# Nanobody variants against a Pseudomonadota RNA helicase

An aspartate on a helix of the target, an RNA helicase from Pseudomonadota, sits cupped in the CDR2 loop of the starting nanobody. All structures and binding effects described here are computed, not measured.

Target sequence: MNELDTVVDWMLIRLNQDTCLYQDDVIDYLIKANLEHLTAENAEGNQVLRDKVLAVFKQKTLDDVVWVQRGLYWRFRVLEDEPSRMARW

Starting nanobody: QVQLVESGGGMVQPGGSLRLSCAASGFTLSNYFMSWVRRAPGKGPEWVSYITPGGSTTLYADSVKGRFTISRDNAKNTLYLQMNSLKPEDTALYYCARLRLLPRIADYWGQGTQVTVSS

In silico complex, binder last:
């Protein structure tokens, strides 16, 4: 059991509780849990989750979850979604 | 083909212990929430416990807290339920269930293993 599994378990619990999961809430959790090394800065200079966290999250959510780019959050897929893990709106 | 096979049930006296196993095949156990559910004679299903995909969080029904421990060995693709301080009211058919990402919805379960606690 490693820190990635612990963080992703937290993400999955929160997603199930709220039906959506904001990246900022995950980052806040990481900072408070002394796990800020699992964040990084993207090309726009914004703090984001490191790719290794996202990879484990993707592995465990597969096609059930989409990233909503405008709101910076994940939610469960609906029938109207494109077949990718990304949604514009 | 998803398959879940429970084992480890049997007859035991009150105060005894049993360890149930659930062997999973056809899927990767570490990607799923997993649960134990039981059905006592003449009663509907009762949720017992669940565990997160990574194993970091467990939750128990009040009736079993402090006595039962859910665990998983993801390398062996196997789920466990350690049952201590067993009581006659724990007598039931115990099922291992795979949960969809939402924990309240099971999509697969096995045939169950019988636990009987009597004097």
């Amino acid at each position: 059991m490693n820190e990635l599994d612990t963080v992703v378990d937290w993400m999955l619990i929160r997603l199930n509780q709220d039906t959506c999961l904001y990246q900022d809430d995950v980052i806040d959790y990481l900072i408070k849990a002394n796990l800020e090394h699992l964040t990084a800065e993207n090309a726009e200079g914004n703090q984001v989750l490191r790719d290794k966290v996202l990879a484990v999250f993707k592995q465990k959510t597969l096609d059930d979850v989409v990233w909503v780019q405008r709101g910076l959050y994940w939610r469960f897929r609906v029938l109207e979604d494109e077949p990718s893990r990304m949604a514009r709106w | 083909q998803v398959q879940l096979v429970e084992s480890g049930g049997g007859m035991v006296q009150p105060g005894g212990s049993l360890r149930l196993s659930c062997a999973a095949s056809g899927f990767t156990l570490s990607n799923y929430f997993m649960s134990w559910v039981r059905r006592a004679p003449g009663k509907g299903p009762e949720w017992v416990s669940y565990i997160t995909p990574g194993g970091s969080t467990t939750l128990y029904a009040d009736s079993v807290k402090g006595r039962f421990t859910i665990s998983r060995d993801n390398a062996k693709n196997t789920l466990y339920l350690q049952m201590n301080s067993l009581k006659p009211e724990d007598t039931a058919l115990y099922y291992c269930a795979r949960l969809r990402l939402l924990p309240r919805i099971a999509d697969y379960w096995g045939q169950g293993t019988q636990v009987t606690v009597s004097s």

Numbering is sequential along each chain, with no antibody scheme. The aspartate is target Asp9, followed along the helix by Leu12, Ile13 and Asn16. The binder's CDR1 rests on target Leu12, while CDR3 reaches target Asn16 and Phe76. Every substitution is in the binder, and each candidate is built on and compared with the reference, the best design so far.

## 1. p.Leu102Ile

Leu102 in CDR3 lies against target Asn16 and Phe76. With isoleucine, predicted affinity is essentially unchanged, and the starting design remains the reference. Ile102 keeps only the Phe76 contact, which suggests that touching Asn16 from here matters little.

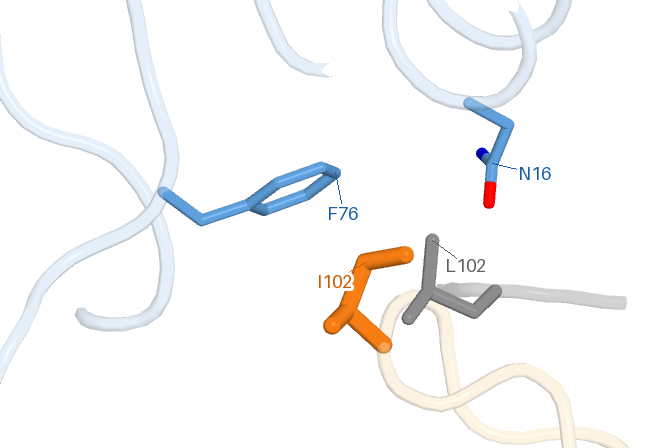
Position 102 in p.Leu102Ile, with the old side chain gray, the new one orange, and target Asn16 and Phe76 blue. The close-ups each come from a single predicted structure, whose polar contacts are dashed; the description keeps to bonds found in a majority of the models.

## 2. p.Ser56Ala

Ser56 in CDR2 touches target Met1, Thr6 and Asp9, and hydrogen-bonds to Asp9 through both backbone and side chain. Alanine is expected to reduce affinity. No reliable pose emerges, but it may be that a methyl group gives up the hydroxyl bond without offering extra packing in return.

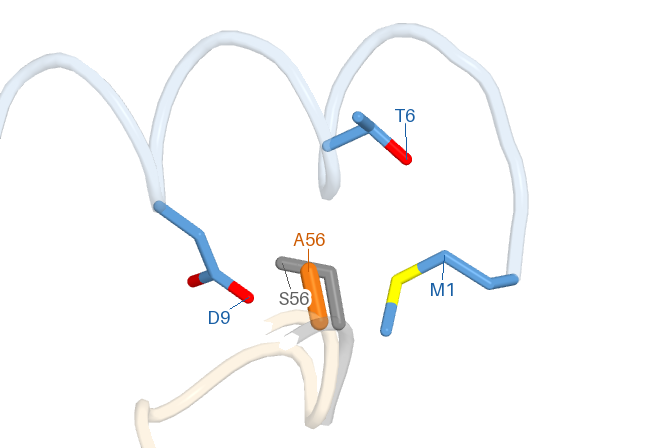
The p.Ser56Ala substitution beside target Met1, Thr6 and Asp9.

## 3. p.Ser56Tyr

The same serine, bonded to target Asp9, becomes tyrosine. Predicted affinity falls sharply. The binder cannot be placed with confidence; plausibly, a rigid aromatic ring does not fit where the loop meets the start of the helix.

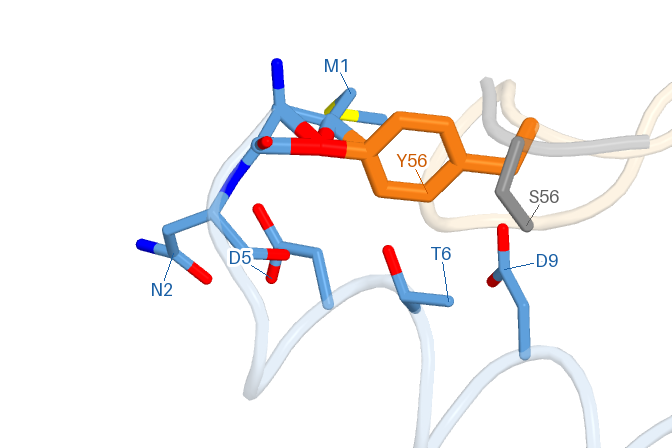
The p.Ser56Tyr substitution with target Met1, Asn2, Asp5, Thr6 and Asp9.

## 4. p.Thr52His

Thr52 in CDR2 hydrogen-bonds to target Asp9 and nestles against Asp9 and Ile13. Histidine is predicted to destabilize the complex severely. Its contacts are uncertain, but an imidazole is probably too large to copy threonine's compact pairing of hydroxyl and methyl.

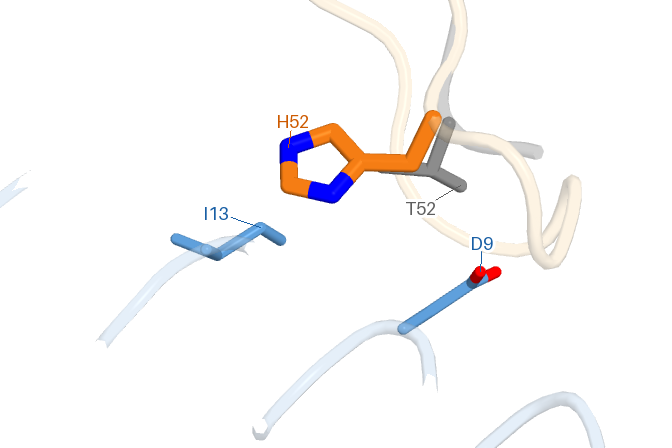
The p.Thr52His variant laid onto the reference pose, near target Asp9 and Ile13.

## 5. p.Ser56Phe/p.Leu101Met

Ser56 engages target Asp9, while Leu101 in CDR3 touches target Phe76 and bonds through its backbone to target Asn16. The pair is expected to hurt greatly, and it yields no dependable pose. The earlier tyrosine result casts suspicion on the ring at 56, although methionine's share cannot be separated.

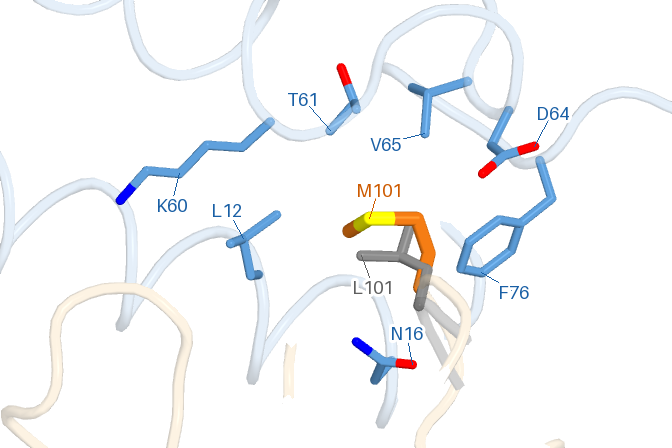
The p.Leu101Met substitution among target Leu12, Asn16, Lys60, Thr61, Asp64, Val65 and Phe76.

## 6. p.Asn31Thr/p.Pro53His

Asn31 in CDR1 grazes target Gln59 and Lys60, and Pro53 in CDR2 sits on target Leu12 and Lys60. Predicted affinity is much lower with both replaced. The binding geometry is unresolved. Losing proline may loosen the CDR2 turn, but either substitution could be responsible.

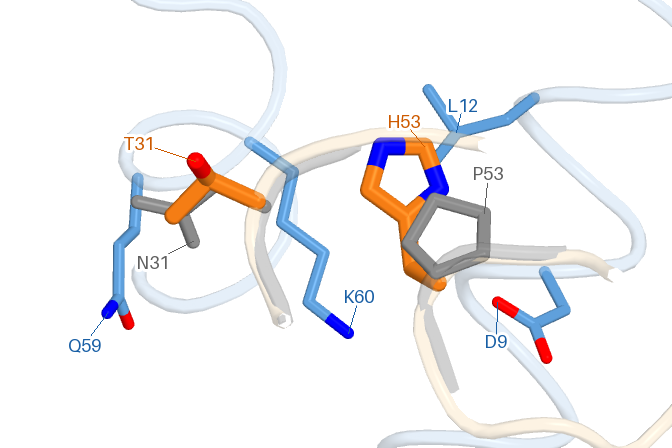
The p.Asn31Thr/p.Pro53His variant laid onto the reference pose, with target Asp9, Leu12, Gln59 and Lys60.

## 7. p.Leu102Gln

Leu102, in contact with target Asn16 and Phe76, now becomes glutamine. Predicted affinity rises substantially, and this candidate becomes the reference. Gln102 retains only the Phe76 contact, while binder Asn31 gains a hydrogen bond to target Gln59. Isoleucine has the same local partner without the benefit, so the amide may better suit a partly exposed position or let the binder settle differently. Local contacts alone do not explain the gain.

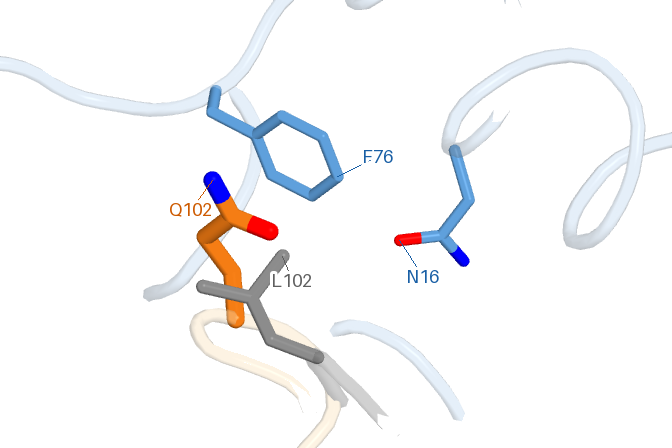
The p.Leu102Gln substitution by target Asn16 and Phe76, with the old binder laid onto the new pose.

## 8. p.Gly54Asn

Gly54 in CDR2 offers a backbone hydrogen bond to target Asp9. Asparagine here is expected to reduce affinity drastically. With no trustworthy pose, the reason is tentative: the turn may need glycine's backbone freedom, or lack room for a side chain.

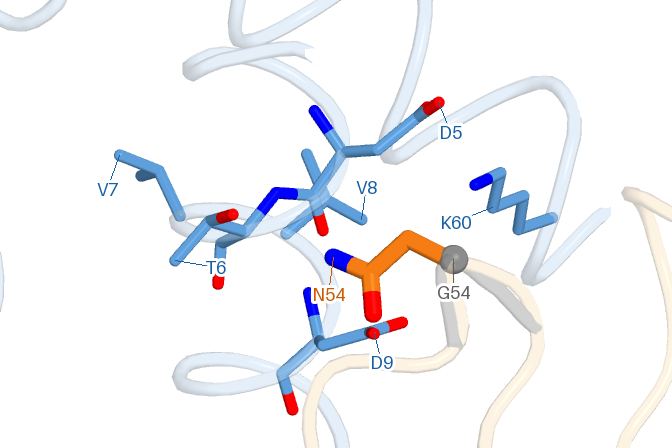
The p.Gly54Asn variant laid onto the reference pose, with target Asp5 through Asp9 and Lys60.

## 9. p.Arg104Leu

Arg104 in CDR3 only brushes target Asn16. Leucine is predicted to stabilize the complex and is carried forward. Leu104 rests firmly against Asn16, probably because a compact nonpolar side chain settles there more readily than a long, charged one that favors water.

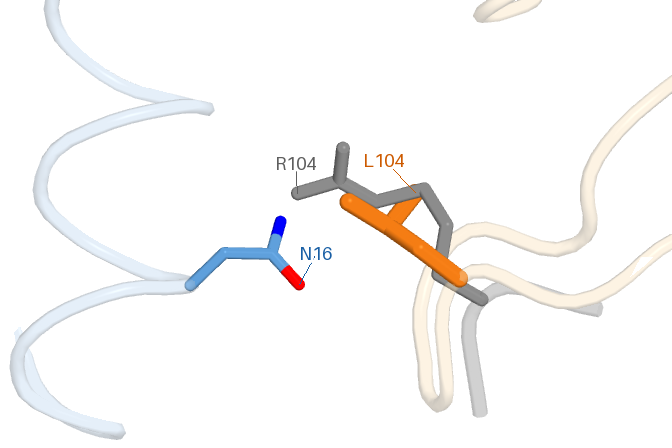
The p.Arg104Leu substitution next to target Asn16.

## 10. p.Thr57Ile/p.Pro103Gly

Thr57 in CDR2 touches target Ile13, whereas Pro103 in CDR3 has no lasting target contact. Together the substitutions are expected to enhance affinity, and both enter the reference.

Ile57 covers target Asp9 as well as Ile13, the Gly103 backbone bonds to target Asn16, and binder Leu101 now reaches target Leu12. Isoleucine adds nonpolar surface, and glycine may free CDR3 to approach the helix. Neither is tested alone, so the credit cannot be divided.

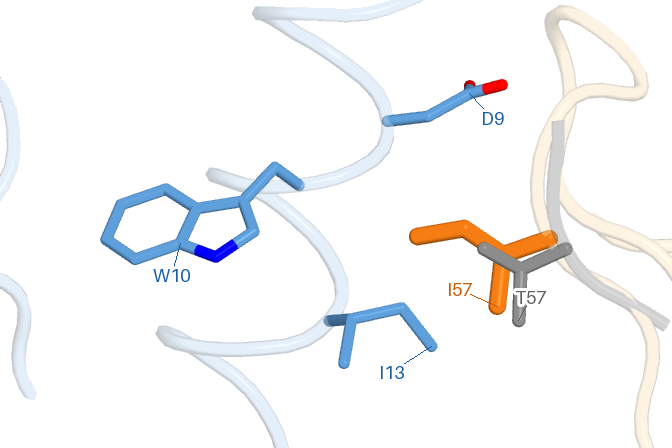
The p.Thr57Ile substitution with target Asp9, Trp10 and Ile13.

## 11. p.Thr52Asn

Thr52, bonded to target Asp9 and touching Ile13, becomes asparagine. Predicted affinity drops steeply. Asn52 still bonds to Asp9 but leaves Ile13. Binder Phe33 gains contact with Asp9, and binder Ser56 and Ile57 make new interactions with target Thr6. However, binder Ser30 and Asn31 lose their bonds to target Lys60 and Gln59, and binder Pro53 leaves target Leu12. As with histidine, a polar group seems insufficient without threonine's small, branched shape.

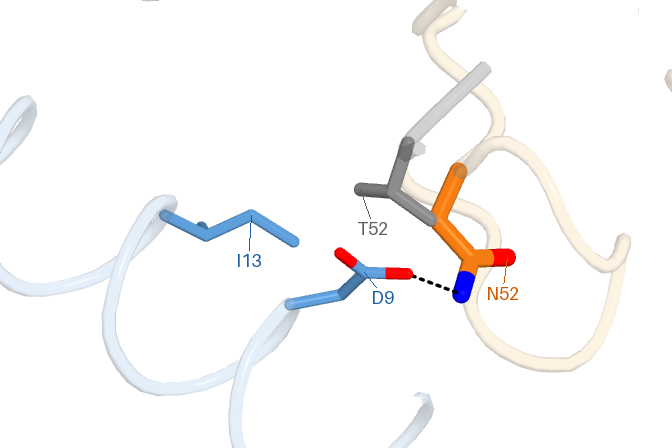
The p.Thr52Asn substitution facing target Asp9 and Ile13.

## 12. p.Leu101Tyr/p.Leu104Asn

Leu101 lies among target Leu12, Thr61 and Phe76, its backbone bonded to target Asn16, which Leu104 also touches. Replacing both is predicted to destabilize the complex strongly. Tyr101 additionally reaches target Leu15 and Val65 and bonds to the Leu12 backbone, but loses the Asn16 bond, while Asn104 makes no stable contact. Releasing Asn16 may outweigh the added packing, though neither substitution is isolated.

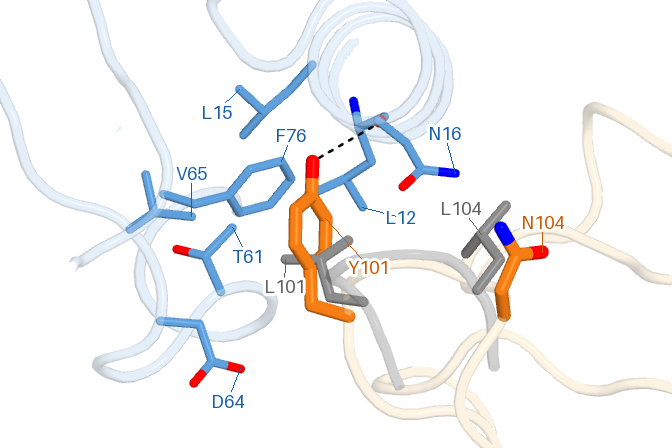
The p.Leu101Tyr/p.Leu104Asn pair with target Leu12, Leu15, Asn16, Thr61, Asp64, Val65 and Phe76.

## 13. p.Ser56Met

Methionine replaces Ser56, which touches target Met1 and Thr6 and lends its hydroxyl to Asp9. Predicted affinity holds about level, and the reference keeps serine. Met56 preserves the packing and backbone bond and extends to target Asp5. A flexible chain may thus repay the lost hydroxyl in a way alanine and rigid rings cannot, although those are tested on an earlier reference.

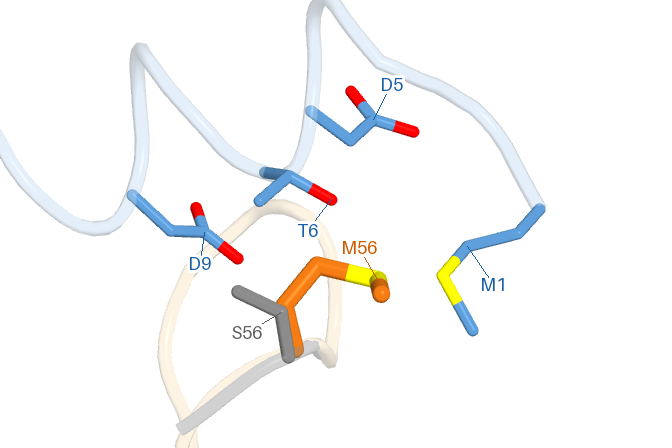
The p.Ser56Met substitution alongside target Met1, Asp5, Thr6 and Asp9.

## 14. p.Pro53Tyr

Pro53 leans on target Leu12 and Lys60. Tyrosine is expected to hurt considerably. It keeps both partners and adds target Asp5, Val8 and Asp9, while binder Asn31 switches its hydrogen bond from target Gln59 to Lys60. The wider contact apparently cannot replace proline's likely role in shaping the turn.

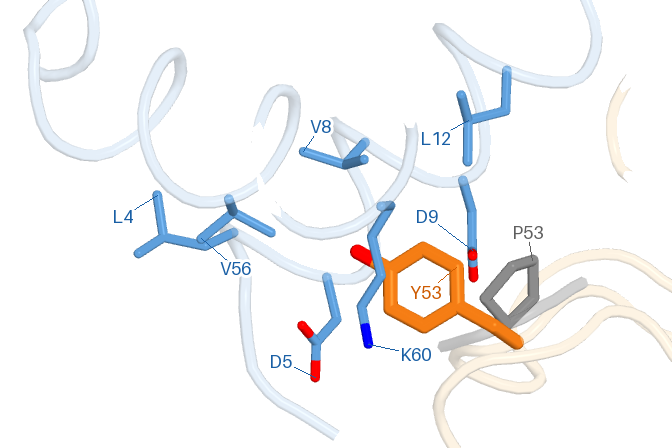
The p.Pro53Tyr substitution amid target Leu4, Asp5, Val8, Asp9, Leu12, Val56 and Lys60.

## 15. p.Tyr50Phe

Tyr50 in CDR2 abuts target Ile13. Removing its hydroxyl makes little difference to predicted affinity, so the reference stands. Phe50 still meets Ile13, suggesting that the ring supplies the contact. Binder Leu101 slips off target Leu12 at no evident cost.

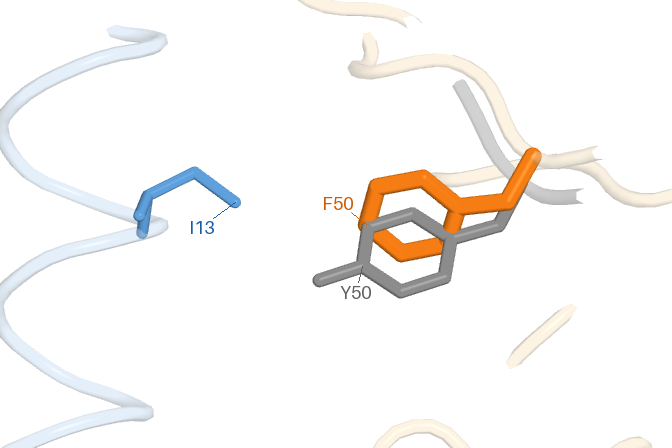
The p.Tyr50Phe substitution beside target Ile13.

## 16. p.Ser56Thr

Ser56, with its backbone and hydroxyl bonds to target Asp9, becomes threonine. The expected effect is neutral, and serine stays. Thr56 retains these interactions and also touches target Asp5, so the extra methyl appears to fit without adding much.

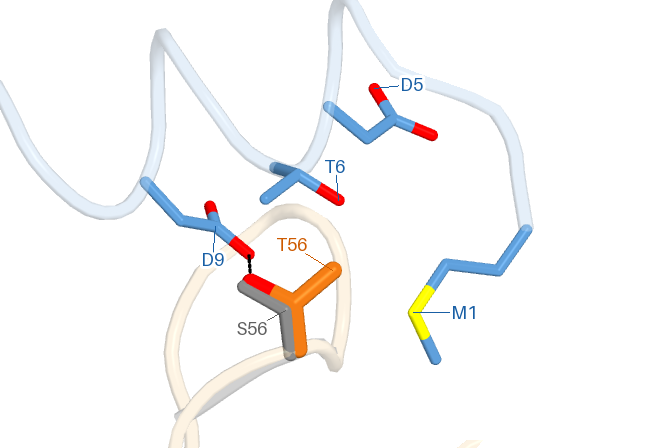
The p.Ser56Thr substitution near target Met1, Asp5, Thr6 and Asp9.

## 17. p.Leu104Gln

Leu104, resting on target Asn16, is exchanged for glutamine. Predicted affinity is lower. Gln104 only skims Asn16, much as arginine does, supporting the inference that polar side chains pack poorly here even though the partner is itself polar.

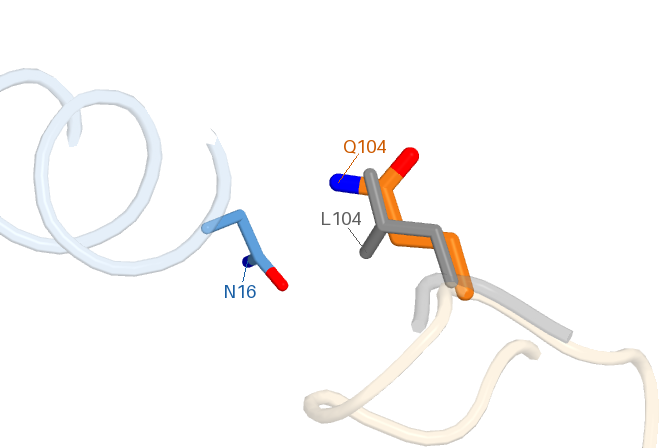
The p.Leu104Gln substitution opposite target Asn16.

## 18. p.Phe33His

Phe33 in CDR1 covers target Leu12 and Ile13. With histidine, predicted affinity falls a long way. His33 hardly reaches either residue, binder Ile57 loses target Asp9 and Ile13, and binder Leu101 loses Leu12. The smaller, more polar ring probably suits this hydrophobic patch poorly and unsettles the surrounding packing.

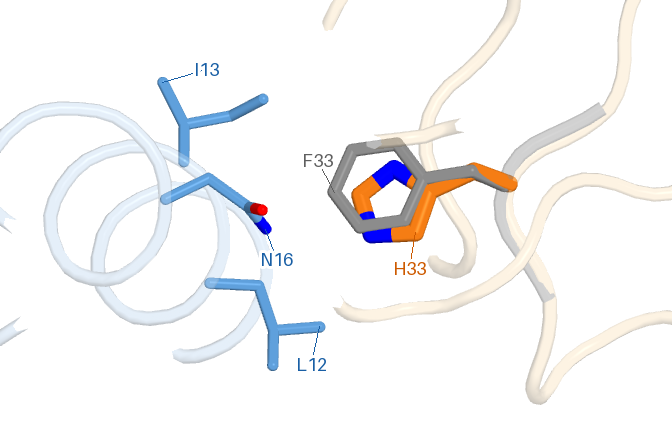
The p.Phe33His substitution with target Leu12, Ile13 and Asn16.

## 19. p.Phe33Leu/p.Gly55Ala

Phe33 spans target Leu12 and Ile13, and Gly55 in CDR2 bonds through its backbone to target Asp9. The combination is expected to reduce affinity. Ala55 keeps the bond, but Leu33 makes only glancing contact with Ile13. Binder Ser30 also loses its bond to target Lys60, and binder Leu101 leaves target Thr61. Thinner coverage of the helix is a plausible cause, though a cost from alanine cannot be excluded.

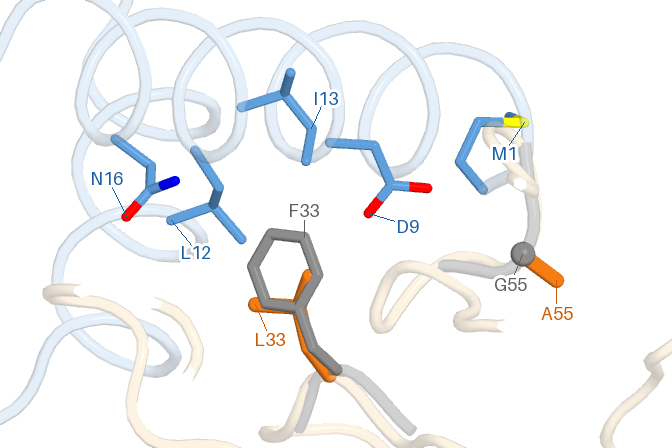
The p.Phe33Leu/p.Gly55Ala pair with target Met1, Asp9, Leu12, Ile13 and Asn16.

## The final reference

Candidate 10 ranks best overall. It carries p.Thr57Ile/p.Leu102Gln/p.Pro103Gly/p.Arg104Leu, has a confidently modelled interface, and has far higher predicted affinity than the starting design.

Final nanobody: QVQLVESGGGMVQPGGSLRLSCAASGFTLSNYFMSWVRRAPGKGPEWVSYITPGGSITLYADSVKGRFTISRDNAKNTLYLQMNSLKPEDTALYYCARLRLQGLIADYWGQGTQVTVSS

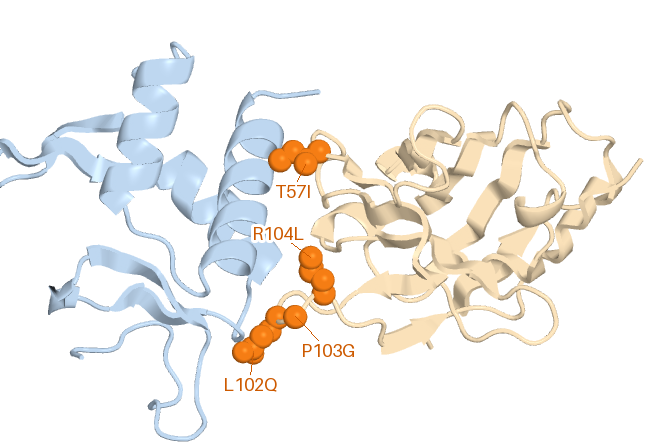
The whole final complex, with the target pale blue, the binder pale orange, and side chains that differ from the start as orange spheres.

## What the predictions favor

Around target Asp9, the predictions favor a compact CDR2 turn of Thr52, Pro53, Gly54 and Gly55, offering backbone and hydroxyl hydrogen bonds to the carboxylate. Binder position 56 accepts serine, threonine or flexible methionine.

Over target Leu12 and Ile13, they favor nonpolar cover: phenylalanine at binder position 33, tyrosine or phenylalanine at 50, and isoleucine at 57, the last supported only together with Gly103.

In CDR3, the favored arrangement has Leu101 and Gln102 against target Phe76, the backbones of Leu101 and Gly103 bonded to target Asn16, and nonpolar Leu104 resting on that same asparagine.

The binder choices to avoid are histidine at 33, larger polar residues at 52, aromatic rings at 53 or 56, asparagine at 54, alanine at 56 and polar side chains at 104. Added contacts are not expected to help when they come at the cost of the loops' existing fit.